# Redesigning a minibinder for a Nephilidae coil containing protein

The target is a coil containing protein from Nephilidae, and the binder is a 93-residue minibinder.

Target sequence: MSTTEKPYILKRKQTTLRAAITKLSTKLNDPNSTQADIEFNTERLQIKLNELNLADDEIHDLLNDQEYSEDIIECEKYSENAHLQLFNSKLES

Starting binder sequence: EPRRRRRVIFVVKRDKGTGLLYLYIYLQDSNGEYSLAQQNTFKTEEEAEEFVRAFAASDDDDDYFKLDPPEFVADDNFVYYFDEDGNLRRLRQ

Every structure and every change in binding described here was computed, not measured in a lab.

## L27→Q, F42→Y, F51→Y

What is the binding consequence for the target of making L27→Q, F42→Y and F51→Y together in the starting design, our first template?

Prediction: Strongly reduced binding, so the template stays as it was. L27, on a binder strand, rests against target T26, and Q27 still does. F51, on the binder's first helix, lies against target T15, R18, A19 and T22. Y51 keeps the first three and gains a hydrogen bond to T22. F42 has no steady target contact before or after. One possible reason is that the replacements at 27 and 51 put polar groups where greasy ones sat, but the three changes can't be separated.

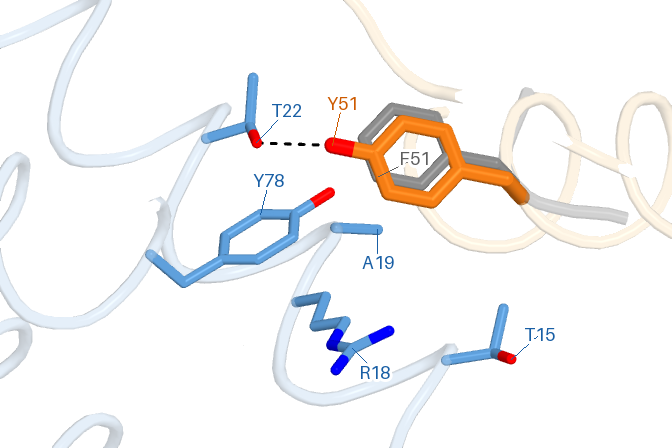
Close-up of F51→Y, with the old side chain gray, the new one orange and target residues T15, R18, A19, T22 and Y78 blue. Only one of the repeated predictions is pictured each time, with dashes for its possible hydrogen bonds; the description keeps to bonds found in a majority of the models.

## Q38→T, A48→V

Up, down or flat: how does pairing Q38→T with A48→V affect binding?

Prediction: Up. Both replacements join the template. Q38 sits on a binder strand against target T22. T38 keeps that contact and adds a hydrogen bond to target T26, so a short polar side chain seems to suit this spot. A48, on the helix, touches nothing steadily, and neither does V48. Elsewhere, binder Y64 loses its packing on target D30.

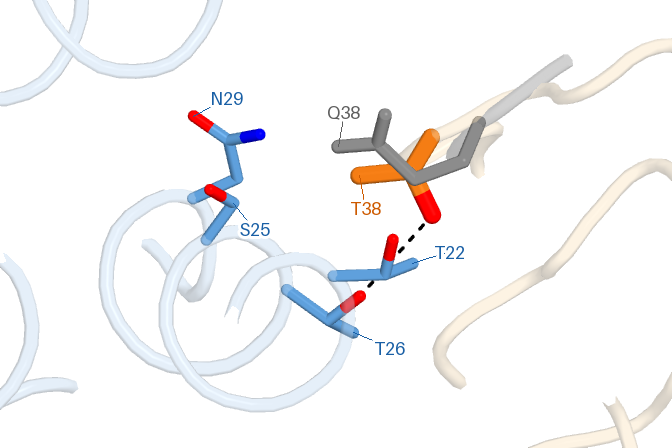
Close-up of Q38→T beside target residues T22, S25, T26 and N29.

## A37→L, T41→S, D61→G, F65→L

Should the combination of A37→L, T41→S, D61→G and F65→L be considered a downgrade from the template?

Prediction: Yes, a downgrade; the template is unchanged. F65 lies across target K23, T26 and K27, while L65 reaches only K23. That fits leucine being smaller than phenylalanine and lacking its flat ring. A37 packs on target T26 and uses its backbone to hydrogen bond N29; L37 keeps only the packing. Positions 41 and 61 stay at the margins, near E74 and K77 and near K27. The binder also loses a salt bridge from R3 to target D37 and a hydrogen bond from Y64 to D30.

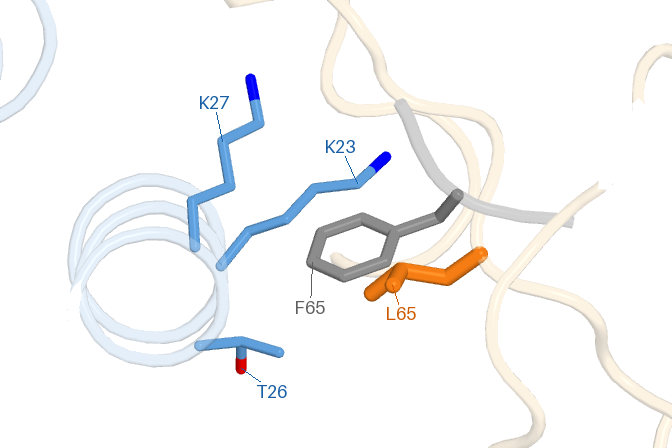
Close-up of F65→L beside target residues K23, T26 and K27.

## T41→S, F51→I

Quick question: do T41→S and F51→I make the binder grip the target better?

Prediction: No, it binds much worse, and neither is kept. The model places the binder differently on the target. F51 had been against R18, A19 and T22; I51 instead meets target Y8 and R12. S41 hydrogen bonds target K11, through both backbone and side chain, where T41 had only grazed E74 and K77. Isoleucine lacks the aromatic ring of F51, which may matter, but the change of pose makes a residue-by-residue explanation unsafe.

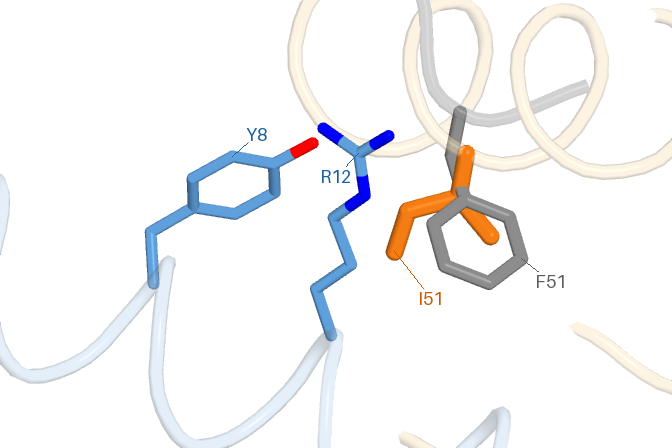
Close-up of F51→I beside target residues Y8 and R12, with the old binder laid onto the new pose.

## T41→I, A54→R, D61→V

In which direction do T41→I, A54→R and D61→V together push binding?

Prediction: Downward, by a large margin. The template holds. The modelling gives no trustworthy placement for this variant, so its contacts can't be compared. Before the change, T41 lies near target E74 and K77, A54 near T15, T16 and A19, and D61 near K27, all lightly. A plausible problem is size and charge: arginine is far bulkier than the small alanine it replaces on the helix.

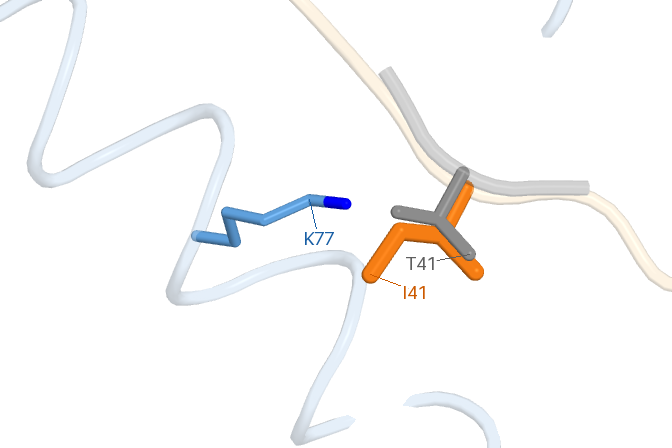
Close-up of T41→I near target residue K77, with the variant laid onto the earlier design's pose.

## A37→Y, F55→Y, S58→N

What does the A37→Y, F55→Y and S58→N variant do to binding at the target?

Prediction: Reduced binding, with nothing carried forward. F55, on the helix, packs on target T22 and K23 and its backbone hydrogen bonds K23. Y55 keeps all of this and adds a hydrogen bond to T26. The losses lie elsewhere: Y37 gives up the backbone bond to N29, N58 gives up one to K23, and Y64 lets go of K27 and D30. The binder also shifts on the target, perhaps because tyrosine is so much larger than alanine at 37.

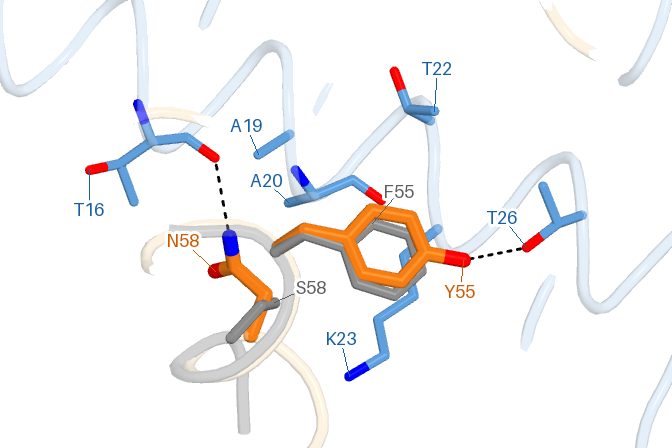
Close-up of F55→Y and S58→N beside target residues T16, A19, A20, T22, K23 and T26.

## I25→F, F51→Y, D60→S, F65→M

Up, down or flat: where does binding go with I25→F, F51→Y, D60→S and F65→M?

Prediction: Down, and the template remains. F25 packs on target T22 and T26, which I25 only skimmed, and Y51 gains a hydrogen bond to T22. Against that, M65 has no steady contact where F65 covered K23, T26 and K27, and S60 no longer sits near R44. Losing the aromatic ring at 65 is a likely contributor, though four changes came at once.

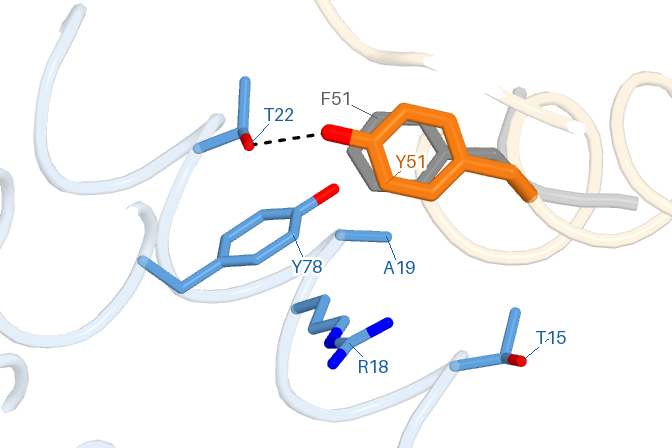
Close-up of F51→Y beside target residues T15, R18, A19, T22 and Y78.

## L27→I, S30→L, S58→A

Is the variant with L27→I, S30→L and S58→A a downgrade from the template?

Prediction: No, an upgrade, and all three replacements are adopted. S30, in a binder loop, is merely close to target N32; L30 packs on it and adds a backbone hydrogen bond. I27 keeps L27's contact with target D30. A58 keeps S58's packing on A20 and its backbone bond to K23, so the serine hydroxyl seems dispensable there. T38 and F55 both gain packing on T26. Which replacement matters most is unresolved.

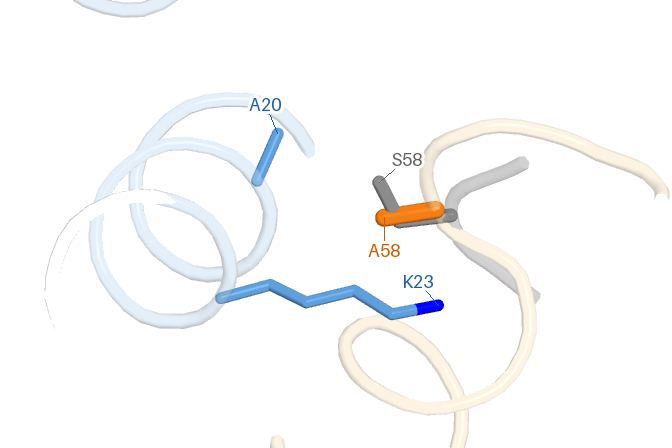
Close-up of S58→A beside target residues A20 and K23.

## G17→E, L30→D, T38→Q

Quick question: does binding improve with G17→E, L30→D and T38→Q?

Prediction: No, it gets worse, so the template keeps its residues. T38 packs on target T22, S25 and T26 and hydrogen bonds T26. Q38, a return to the starting residue, holds only T22. D30 of the binder hydrogen bonds target N32 but loses L30's packing. Position 17 touches nothing steadily. The thinner contacts at 38 may explain part of the drop.

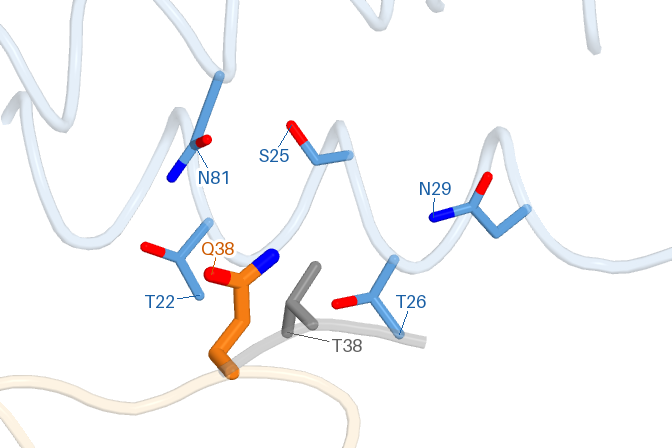
Close-up of T38→Q beside target residues T22, S25, T26, N29 and N81.

## L30→E, F78→L

In which direction do L30→E and F78→L push binding?

Prediction: Downward; neither change is kept. E30 of the binder holds target N32 just as L30 did, by packing and a backbone hydrogen bond. F78, in a loop, has no steady target contact, and nor does L78. R6 gains packing on N32, while F55 loses its packing on T26. These contacts don't really explain the result.

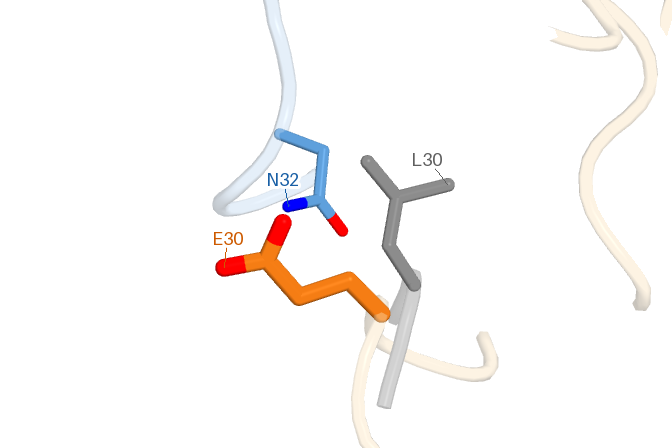
Close-up of L30→E beside target residue N32.

## R6→H, T41→W, A58→D

What is the consequence for binding of R6→H, T41→W and A58→D combined?

Prediction: Reduced binding, and the template stands. R6, on the first strand, packs on target D30 and forms a salt bridge with it; H6 is only nearby. W41 packs on E74, but D58 loses both the packing on A20 and the backbone bond to K23. Since histidine is mostly neutral near physiological pH, the weaker charge pairing with D30 is a reasonable suspect.

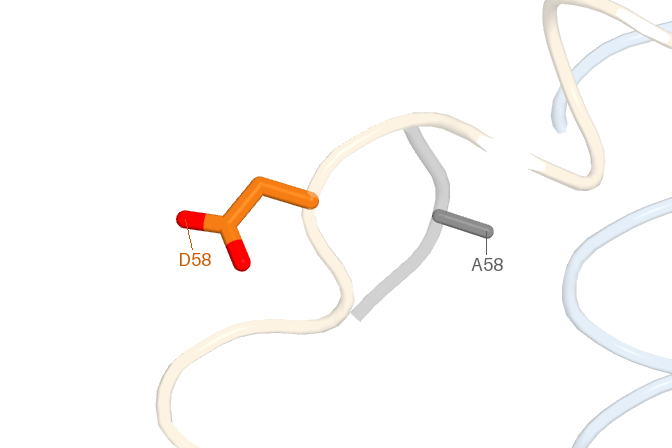
Close-up of A58→D, with the old binder laid onto the new pose and no target residue close enough to be drawn.

## V8→L, I27→L, T38→V, Y80→P

Up, down or flat: how do V8→L, I27→L, T38→V and Y80→P affect binding?

Prediction: Down. The template is retained. V38 is close to threonine in size but cannot hydrogen bond through its side chain; it keeps target T22 and loses S25 and T26. That lost polarity may be part of the cost. L27 still packs on D30, position 8 stays on the fringe of T26, and position 80 has no steady contact either way.

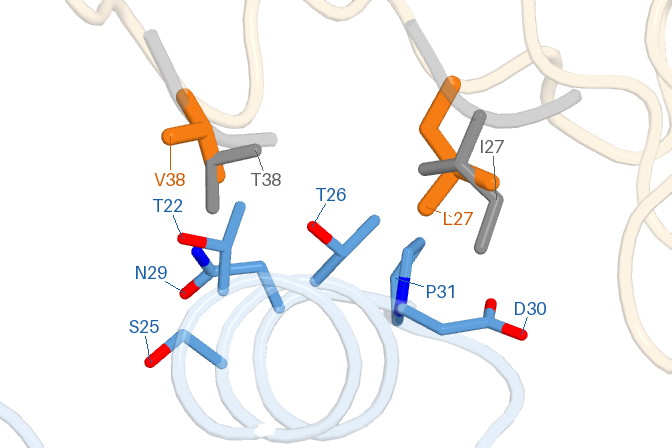
Close-up of T38→V and I27→L beside target residues T22, S25, T26, N29, D30 and P31.

## L30→E, A56→K

Would L30→E together with A56→K count as a downgrade from the template?

Prediction: Yes, a downgrade, so L30 and A56 stay. In this model, E30 leaves target N32, packs on P31 and sits close to target D30, which carries the same negative charge. Repulsion there could hurt. K56 keeps A56's backbone hydrogen bond to K23. The binder's R6 and I27 also lose their packing on D30.

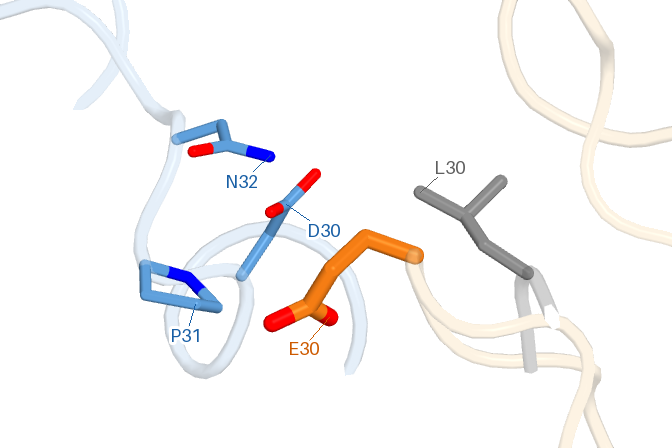
Close-up of L30→E beside target residues D30, P31 and N32, with the old binder laid onto the new pose.

## R3→L, D29→H, T41→V, A54→G

Quick question: do R3→L, D29→H, T41→V and A54→G help the binder hold the target?

Prediction: No, it binds much worse, and none is carried forward. H29 packs on target P31, which D29 only approached. V41 loses its light touch on E74, and G54, having no side chain, stays near A19 but not T15 or T16. The backbone hydrogen bonds from L30 to N32 and from A56 to K23 vanish. These losses point the right way but don't clearly account for so large a fall.

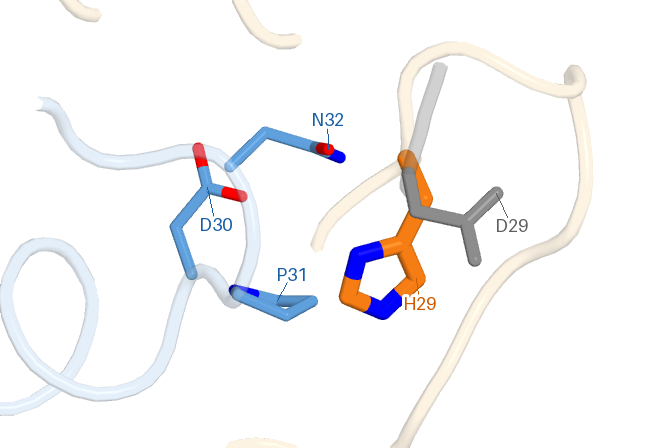
Close-up of D29→H beside target residues D30, P31 and N32.

## I25→L, F55→H, A58→P, D59→R

In which direction does binding move with I25→L, F55→H, A58→P and D59→R?

Prediction: Downward, steeply; the template survives intact. No reliable pose emerges, so the new contacts are unknown. In the template, F55 covers target T22, K23 and T26, A58 packs on A20, and D59 forms salt bridges with K27 and R44. Turning D59 into arginine sets positive charge against positive charge, a probable source of trouble.

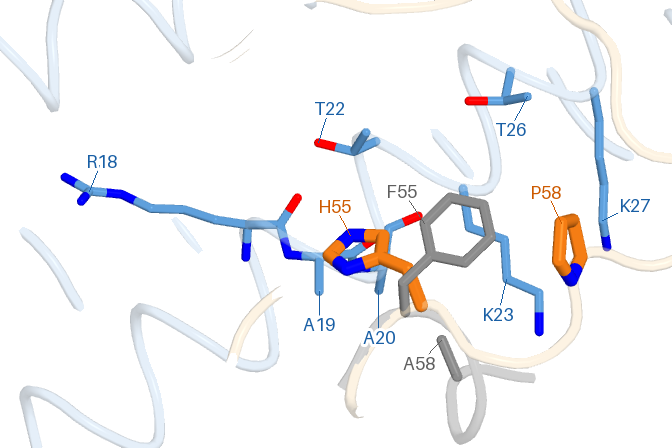
Close-up of F55→H and A58→P beside target residues R18, A19, A20, T22, K23, T26 and K27, with the variant laid onto the earlier design's pose.

## I27→M, E50→S, D59→N

How does the I27→M, E50→S and D59→N variant change binding to the target?

Prediction: Strongly reduced binding, with no change to the template. M27 keeps D30 and adds T26. S50 is only near target T15, where E50 packed. N59 has no charge, so the salt bridges to K27 and R44 go, a likely cost. Binder D60 and D61 pick up contacts with R44 and K27, but the prediction still falls heavily.

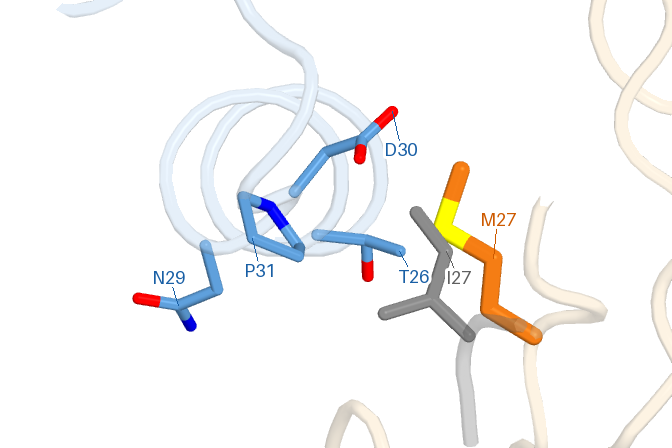
Close-up of I27→M beside target residues T26, N29, D30 and P31.

## V8→I, L30→E, T41→E, Y80→V

Up, down or flat: what happens to binding with V8→I, L30→E, T41→E and Y80→V?

Prediction: Up, and all four replacements enter the template. T41 only brushed target E74; E41 forms a salt bridge with K77, a natural pairing of opposite charges and a plausible source of the gain. E30 keeps L30's packing and backbone bond at N32. Position 8 remains peripheral and position 80 makes no steady contact. F55 loses its packing on T26.

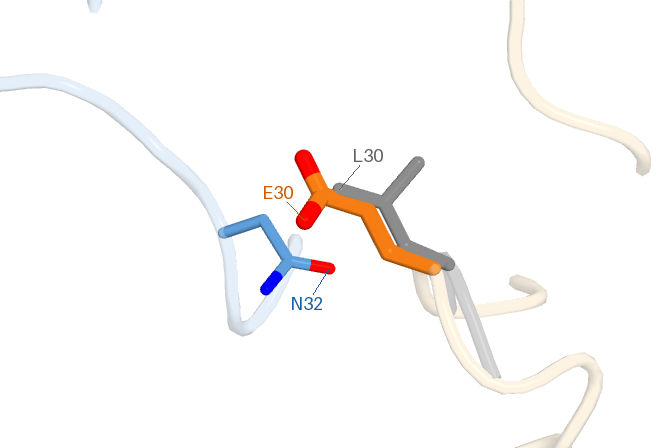
Close-up of L30→E beside target residue N32.

## R6→L, S35→K, E50→A

Are R6→L, S35→K and E50→A, taken together, a downgrade from the template?

Prediction: Yes, a downgrade; R6, S35 and E50 remain. L6 still packs on target D30 but cannot form R6's salt bridge, which may explain some of the loss. A50 only approaches T15, K35 loses a light contact with P31, and E30 lets go of N32.

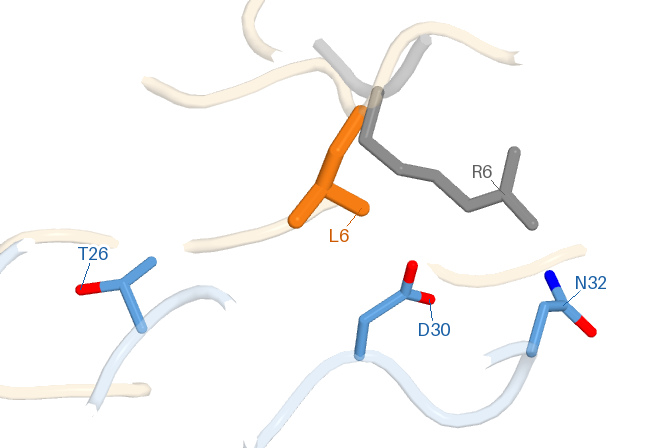
Close-up of R6→L beside target residues T26, D30 and N32.

## The final design

The best design is the template that emerged from V8→I, L30→E, T41→E and Y80→V, together with the earlier Q38→T, A48→V, L27→I and S58→A. It is predicted to bind far better than the starting design.

Final binder sequence: EPRRRRRIIFVVKRDKGTGLLYLYIYIQDENGEYSLATQNEFKTEEEVEEFVRAFAAADDDDDYFKLDPPEFVADDNFVVYFDEDGNLRRLRQ

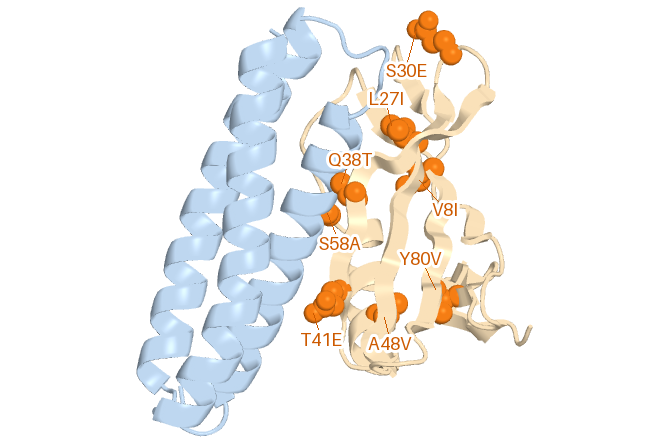
The whole final complex, with the target pale blue, the binder pale orange and the side chains that differ from the start shown as orange spheres.

## What this target wants from a binder

The predictions favor an aromatic patch along the target helix: F51 against R18, A19 and T22, F55 against T22 and K23, and F65 against K27. Every variant that altered one of these fell, even when tyrosine added a hydrogen bond, though always alongside other changes.

Around that patch, charge should complement the target. R6 suits D30, and both uncharged or weakly charged substitutes came in losing sets. Acidic residues at 59 to 62 suit K27 and R44; avoid neutralizing or reversing D59. At 41, glutamate pairs with K77, while serine, isoleucine, tryptophan and valine all appeared in sets that fell.

Smaller positions matter too. Threonine at 38 is favored over glutamine or valine, near T22, S25 and T26. Keep 37 and 58 small: alanine fits beside T26 and A20 and leaves the backbone bonds to N29 and K23 in place. E50 is worth keeping against T15. Isoleucine at 27 is a reasonable choice beside D30, but its own effect was never isolated.

Position 30 calls for caution. Glutamate there fell in two sets and rose in one, so its value seems to depend on its company, or on whether it meets N32 or crowds D30.